The target was human myelin protein zero-like protein 3, specifically its Ig-like V-type domain.

Target sequence: LEIRADAHVRGYVGEKIKLKCTFKSTSDVTDKLTIDWTYRPPSSSHTVSIFHYQSFQYPTTAGTFRDRISWVGNVYKGDASISISNPTIKDNGTFSCAVKNPPDVHHNIPMTELTVT

Starting minibinder sequence: GLSERDRRELLREFRKEERKVIREYRKVLRRYKKGGLSKKEFKQASYDVREAYSENLSKIFRRFAREDNYEQVGRLREQSAERVKREIKRLQ

Structure prediction before any mutation:
Amino acid sequence: LEIRADAHVRGYVGEKIKLKCTFKSTSDVTDKLTIDWTYRPPSSSHTVSIFHYQSFQYPTTAGTFRDRISWVGNVYKGDASISISNPTIKDNGTFSCAVKNPPDVHHNIPMTELTVT
Amino acid sequence: GLSERDRRELLREFRKEERKVIREYRKVLRRYKKGGLSKKEFKQASYDVREAYSENLSKIFRRFAREDNYEQVGRLREQSAERVKREIKRLQ
Repeated sequence: LEIRADAHVRGYVGEKIKLKCTFKSTSDVTDKLTIDWTYRPPSSSHTVSIFHYQSFQYPTTAGTFRDRISWVGNVYKGDASISISNPTIKDNGTFSCAVKNPPDVHHNIPMTELTVT
Repeated sequence: GLSERDRRELLREFRKEERKVIREYRKVLRRYKKGGLSKKEFKQASYDVREAYSENLSKIFRRFAREDNYEQVGRLREQSAERVKREIKRLQ
């Protein structure tokens, strides 16, 4: 399974930001497909989950991204993109998109560096 | 936390959306079984039904979630999604 994302995204305070993530699987999408977005602040080794998908959307209900993550993808089009509402400079950091579609579970883990100005 | 009155109202709203998504899924499934949809069309229509449910649950979540109950309301939302997931699997 191949995942593609932008290496760098520039956003602007208050303007919604799309974090693009597309995938191509050798298998048809099934109800076992999962998508996980994680975030790491710039000065930290700690990562946190901000969005999970398996058949339904599970945006985070905790932390600074609660209520600010929207699903804008479509799994049957190979699109796992999300958007961030009301971004601030405190949202800077590394975002990662992981997609698994068993039995196709070997994947790259692209990282997106977000810079909000 | 979530008051007993608010908890009952929240669950009633989730159950309403659960019944709606199951009803819509049954319509899509029936069309597919009768040959009115290709496999690809069935997967897309089924996805659209689930996405409408997810969006409505997000609206309900925002009406009830507060700083002191986000985890509780979130858990109830997850339980709603799991009930729908089980029923869709049973219908297949």

All structures and binding outcomes here are computed predictions, and none was measured in an experiment.

## Trial 1: Lys43 to Tyr

Changing Lys43 to Tyr, in the binder's second helix, left predicted binding about the same. The lysine lay against the target's Tyr76, and so did the tyrosine. An aromatic ring apparently offered little over lysine's hydrocarbon stem, and the starting design remained the incumbent, the best design so far.

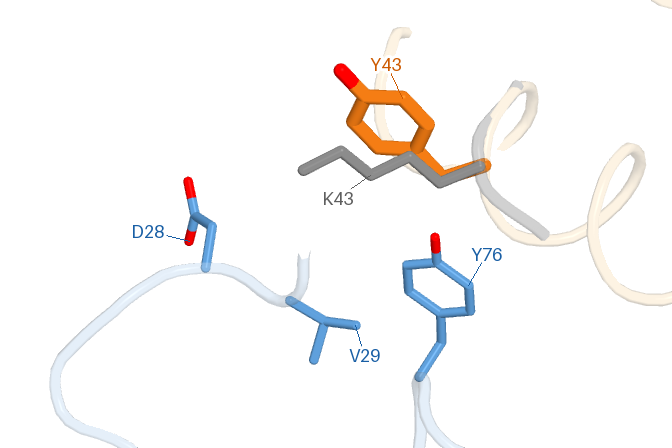
Lys43 to Tyr, with the old side chain in gray, the new one in orange, and target residues Asp28, Val29 and Tyr76 in blue. Each close-up shows one of several predicted models, with close polar atoms joined by dashes; the text counts only contacts that most of the models share.

## Trial 2: Arg62 to Ile

Farther along helix 2, Arg62 to Ile weakened predicted binding. The arginine had only grazed the target's Asp67, yet the variant could not be placed reliably on the target. A branched, greasy side chain may be a poor neighbor for that acid, though so faint a contact explains little.

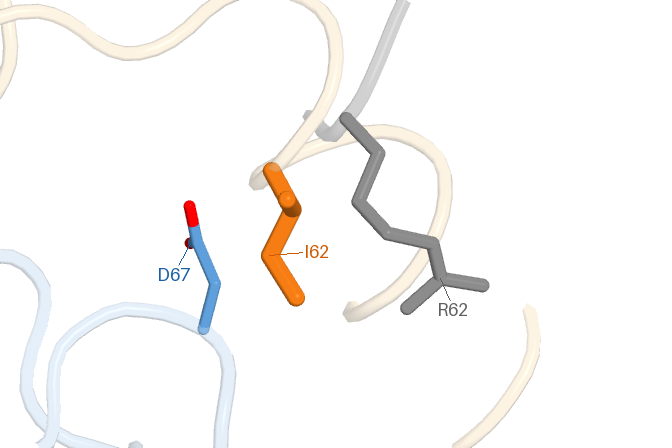
Arg62 to Ile, shown with the target's Asp67.

## Trial 3: Arg62 to Lys

With Arg62 to Lys, predicted binding held steady. Lysine kept the positive charge and the same glancing contact with the target's Asp67, suggesting that arginine's guanidinium group was dispensable. The incumbent kept Arg62.

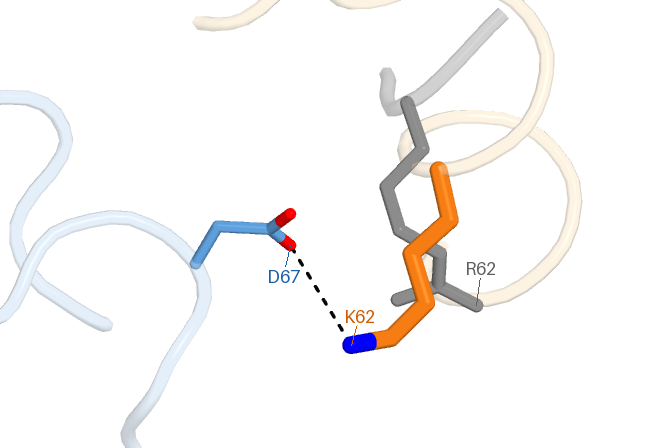
Arg62 to Lys, shown with the target's Asp67.

## Trial 4: Glu67 to Asp

Glu67 to Asp, in the loop between binder helices 2 and 3, made no real difference to predicted binding. Both acids formed a salt bridge with the target's Arg66, so the loop seemed able to accommodate a shorter reach. The substitution was not carried forward.

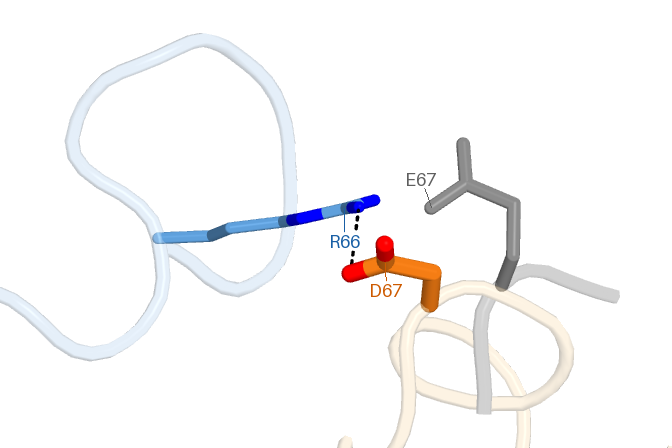
Glu67 to Asp, with the target's Arg66.

## Trial 5: Glu51 to Asp

Predicted binding was weaker after Glu51 to Asp in helix 2. Glutamate had hydrogen-bonded to Gln57 and Trp71, both on target strands, whereas the aspartate variant had no dependable bound arrangement. With the charge unchanged, the likely problem was a side chain too short to reach those partners.

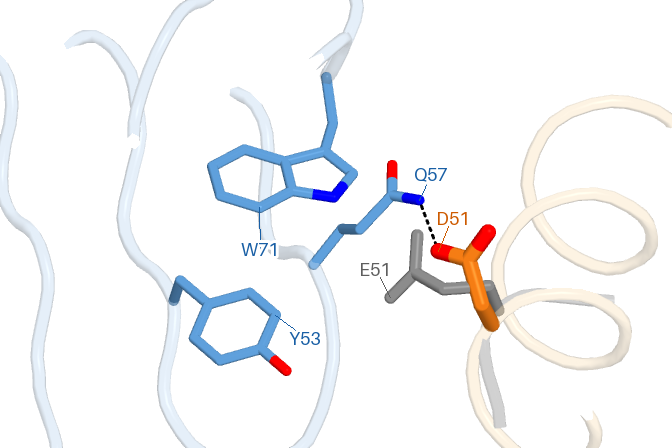
Glu51 to Asp, with target residues Tyr53, Gln57 and Trp71.

## Trial 6: Tyr47 to Arg

Tyr47 to Arg, also in helix 2, gave weaker predicted binding. The tyrosine had nestled among the target's Tyr53, Asn74, Val75 and Tyr76, hydrogen-bonding to Trp71 and the backbone of Gly73. The variant's placement was uncertain, but this largely aromatic and nonpolar patch plausibly disfavored a charged group.

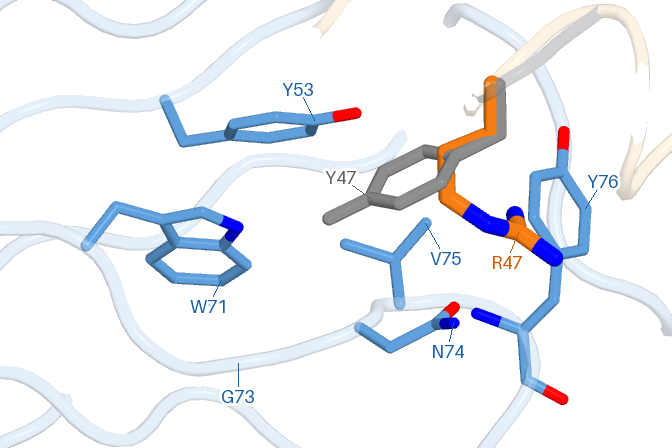
Tyr47 to Arg, laid onto the earlier design's pose, with target residues Tyr53, Trp71, Gly73, Asn74, Val75 and Tyr76.

## Trial 7: Arg62 to Gln

Arg62 to Gln left predicted binding essentially unchanged. Glutamine turned the faint contact with the target's Asp67 into a hydrogen bond, but that did not displace the incumbent. Since lysine and glutamine were tolerated and isoleucine was not, a flexible polar side chain seemed to matter more here than charge.

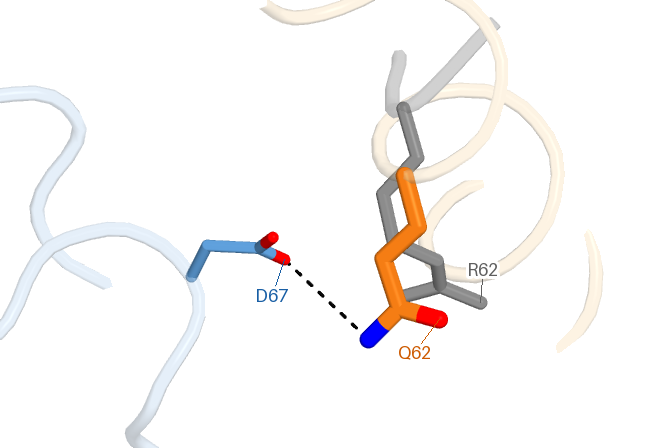
Arg62 to Gln, shown with the target's Asp67.

## Trial 8: Lys39 to Val

Early in helix 2, Lys39 to Val had no appreciable effect on predicted binding. Neither residue made a consistent contact with the target, which probably explains why such different side chains were interchangeable. The starting design was still the incumbent.

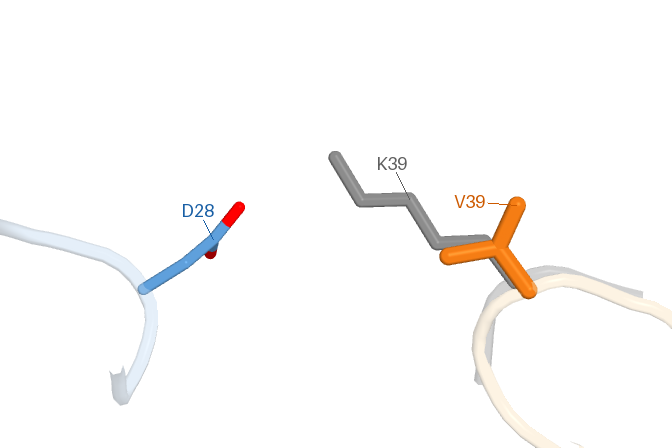
Lys39 to Val, with the target's Asp28.

## Trial 9: Ala81 to Ile

Ala81 to Ile, in helix 3, made predicted binding much stronger. Both side chains rested against the target's Phe56 and Tyr58, but the larger isoleucine probably filled the space beside those rings better and buried more nonpolar surface. Elsewhere, binder Arg62 settled against target Asp67, while binder Glu82 lost its hydrogen bond to target Tyr58. This variant became the incumbent.

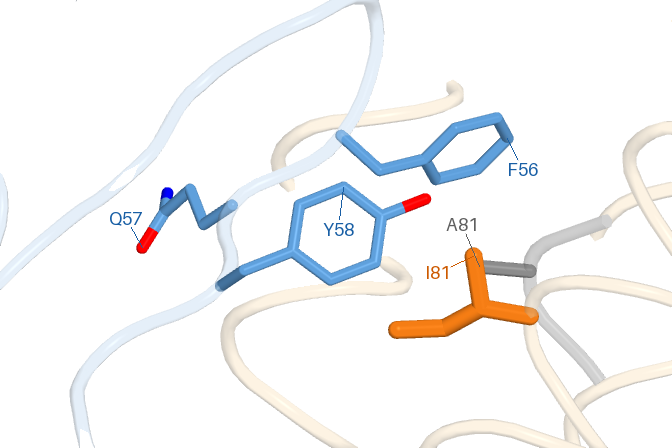
Ala81 to Ile, with target residues Phe56, Gln57 and Tyr58.

## Trial 10: Arg50 to Leu

Against the new incumbent, Arg50 to Leu in helix 2 produced far weaker predicted binding. Arginine had leaned on the target's Phe56 while hydrogen-bonding to the backbone of its Ser55. No convincing complex emerged with leucine, which offers nonpolar surface but has no side-chain donor for that bond.

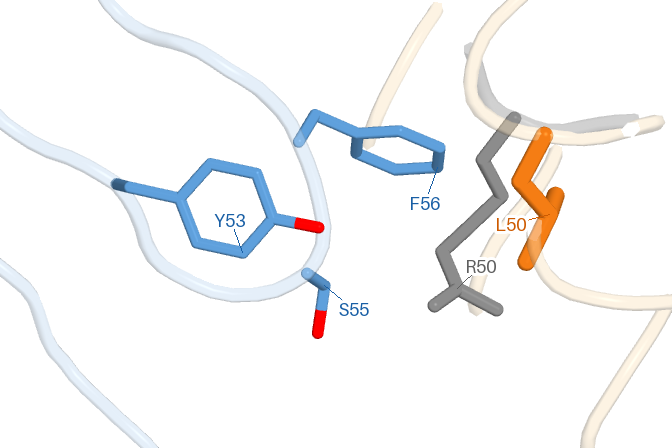
Arg50 to Leu, with target residues Tyr53, Ser55 and Phe56.

## Trial 11: Arg50 to His

Arg50 to His weakened predicted binding. Histidine touched the target's Ser55 and Phe56 but lacked the hydrogen bond to the Ser55 backbone, perhaps for want of reach. A new hydrogen bond from binder Ser54 to the backbone of target Gln57 evidently did not compensate.

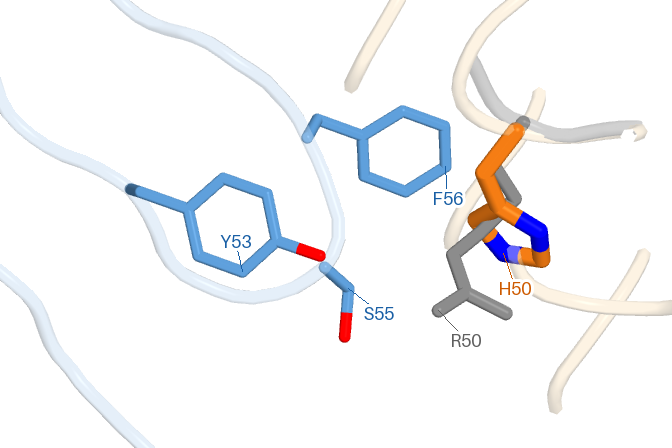
Arg50 to His, with target residues Tyr53, Ser55 and Phe56.

## Trial 12: Ser54 to Thr

Predicted binding became much weaker with Ser54 to Thr in helix 2. Threonine sat against the target's Gln57, as serine had, but other contacts shifted. Binder Arg77 left target Pro59, binder Tyr70 met target Asp67, and binder Glu82 regained its hydrogen bond to target Tyr58. The extra methyl group may have crowded a tight spot and nudged the binder out of position.

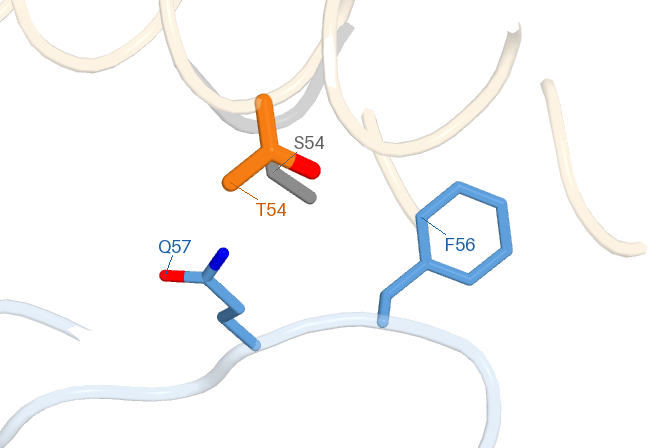
Ser54 to Thr, with the target's Phe56 and Gln57.

## Trial 13: Ser54 to Arg

Ser54 to Arg left predicted binding far weaker than the incumbent's. Serine had fitted against the target's Gln57, while the arginine variant found no trustworthy placement. A shortage of room would account for both this result and threonine's.

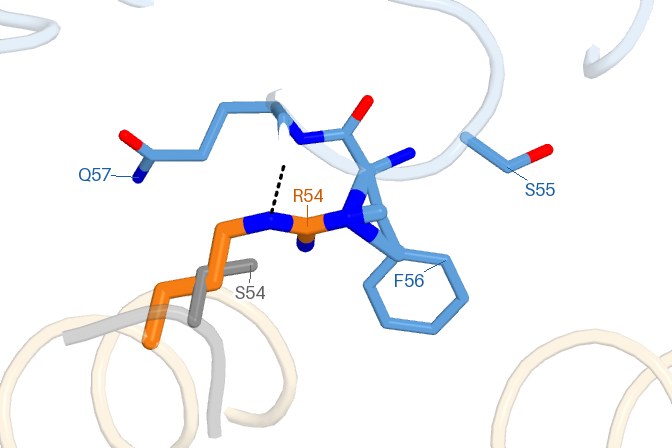
Ser54 to Arg, with target residues Ser55, Phe56 and Gln57.

## Trial 14: Tyr70 to Ala

In helix 3, Tyr70 to Ala strengthened predicted binding. Alanine preserved the contact with the target's Arg66, which binder Phe61 now touched as well, and binder Ser54 gained a hydrogen bond to the backbone of target Gln57. Removing the bulky ring may have let the helices seat more snugly. The new incumbent carried both Ala70 and Ile81.

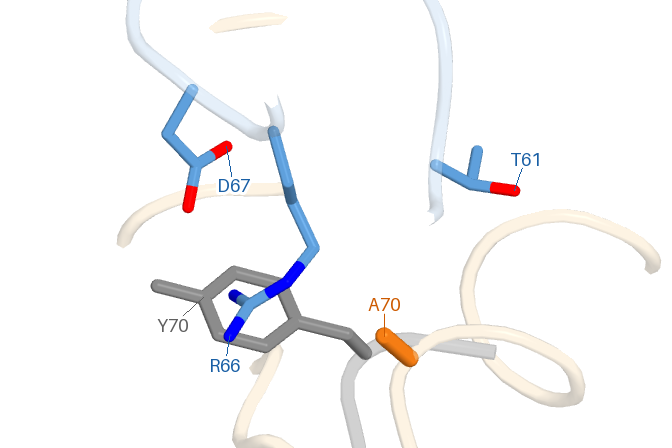
Tyr70 to Ala, with target residues Thr61, Arg66 and Asp67.

## Trial 15: Ser54 to Gln

Much weaker predicted binding followed Ser54 to Gln. Glutamine kept both the contact with the target's Gln57 and the hydrogen bond to its backbone, and also reached target Phe56. However, binder Phe61 lost touch with target Arg66. As with the other replacements for this serine, added bulk probably disturbed the wider fit.

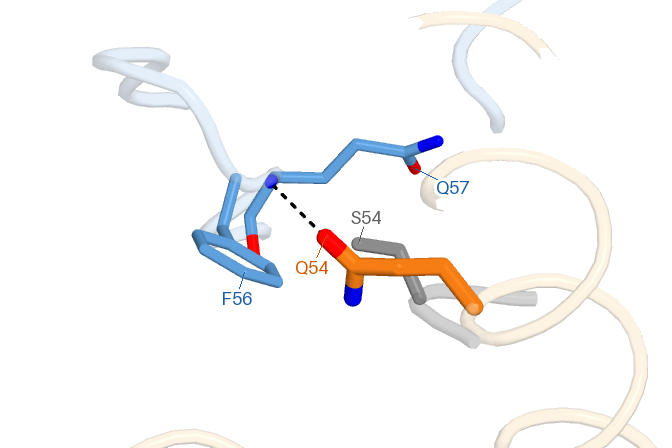
Ser54 to Gln, with the target's Phe56 and Gln57.

## Trial 16: Arg50 to Gln

With Arg50 to Gln, predicted binding was weaker. Glutamine stayed against the target's Phe56 but made no hydrogen bond to the backbone of target Ser55. Together with leucine and histidine, this suggested that the position needed both arginine's length and its hydrogen-bonding tip.

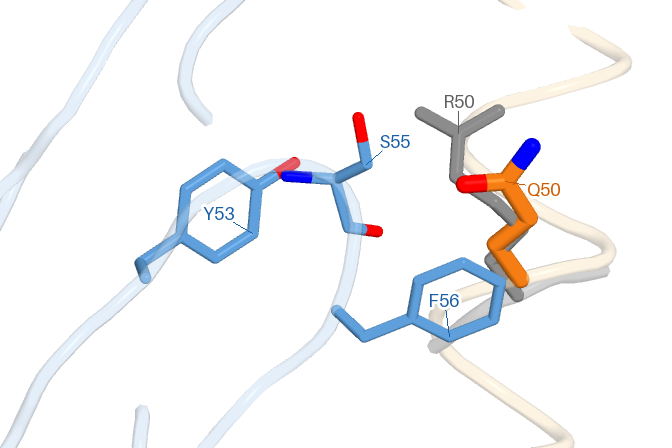
Arg50 to Gln, with target residues Tyr53, Ser55 and Phe56.

## Trial 17: Arg77 to Ser

Arg77 to Ser, in helix 3, weakened predicted binding. Like arginine, serine contacted the target's Pro59. Binder Phe61 traded target Asp67 for Pro59, and binder Glu82 and Lys85 gained hydrogen bonds to target Tyr58. These changes did not clearly explain the result, and the incumbent kept Arg77.

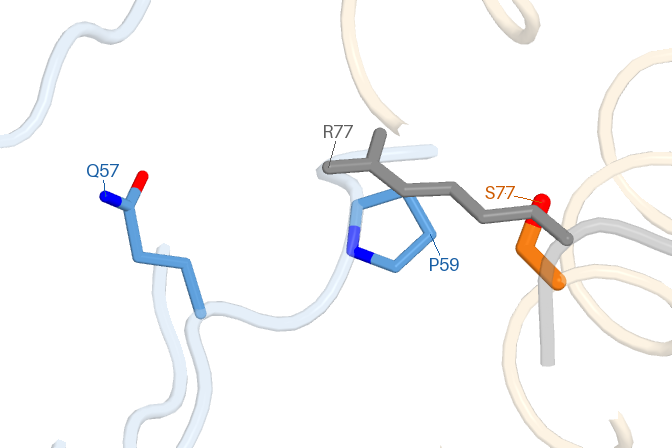
Arg77 to Ser, with the target's Gln57 and Pro59.

## Trial 18: Tyr47 to Leu

Predicted binding stayed about level after Tyr47 to Leu. Of tyrosine's partners on the target, leucine retained only Tyr76. Binder Ser54 also lost its hydrogen bond to the backbone of target Gln57, while binder Gln44 gained one to target Asn74.

The contacts did not readily explain this tolerance, although the contrast with arginine suggested that an uncharged, hydrophobic side chain was enough. Tyr47 stayed in the incumbent.

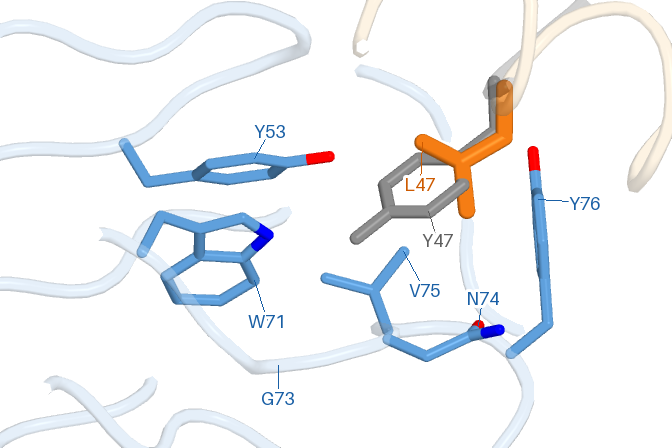
Tyr47 to Leu, with target residues Tyr53, Trp71, Gly73, Asn74, Val75 and Tyr76.

## Trial 19: Glu51 to Gln

Glu51 to Gln gave stronger predicted binding. Glutamine kept the hydrogen bond to the target's Gln57 and exchanged the one to Trp71 for one to the Ser55 backbone. Further hydrogen bonds joined binder Gln44 to target Asn74, and binder Arg77 to the backbone of target Gln57.

Unlike aspartate, glutamine preserves glutamate's length, and its amide can donate a hydrogen bond to a backbone carbonyl. That combination plausibly explained the gain, and the substitution was kept.

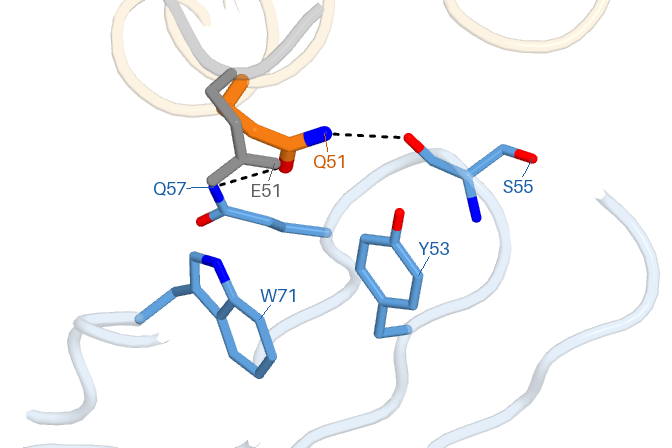
Glu51 to Gln, with target residues Tyr53, Ser55, Gln57 and Trp71.

## The final design

The best design combined Ala81 to Ile, Tyr70 to Ala and Glu51 to Gln. Its predicted binding was much stronger than the starting design's, and its interface was modelled with confidence.

Final sequence: GLSERDRRELLREFRKEERKVIREYRKVLRRYKKGGLSKKEFKQASYDVRQAYSENLSKIFRRFAREDNAEQVGRLREQSIERVKREIKRLQ

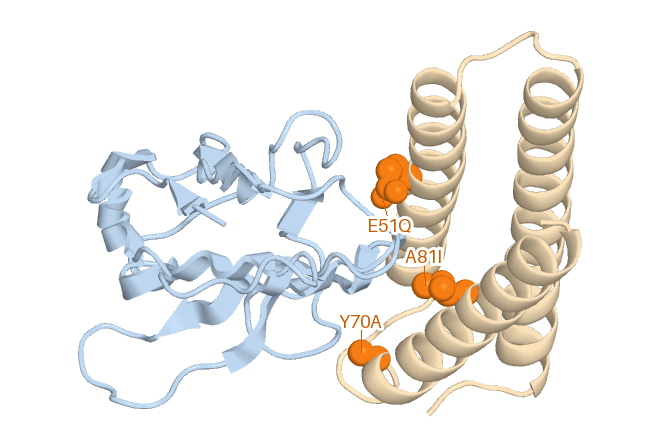
The whole final complex, with the target in pale blue, the binder in pale orange, and the side chains that differ from the start as orange spheres.

## What this target wants from a binder

The predictions favored hydrophobic cover for the target's Phe56 and Tyr58. Isoleucine at binder position 81 touched both rings and brought the largest gain, with binder Tyr53, Val84 and Lys85 also surrounding Phe56.

Beside that patch, they favored precisely sized polar side chains able to bond to the target's Ser55 and Gln57. On the binder, that meant a long arginine at 50, glutamine at 51 and a small serine at 54.

Toward the target's Arg66 and Asp67, the preferred binder had Phe61 lying across the loop, an acid of either length at 67, a flexible polar residue at 62, and alanine rather than tyrosine at 70. Arginine did better than serine at binder position 77, beside target Pro59, while tyrosine or leucine served at 47, beside target Tyr76.

The predictions argued most strongly against enlarging binder Ser54 or putting leucine at 50. They also disfavored shorter polar residues at 50, 51 and 77, arginine at 47 and isoleucine at 62. An added hydrogen bond alone was a poor guide, since several variants gained one without any improvement in predicted binding.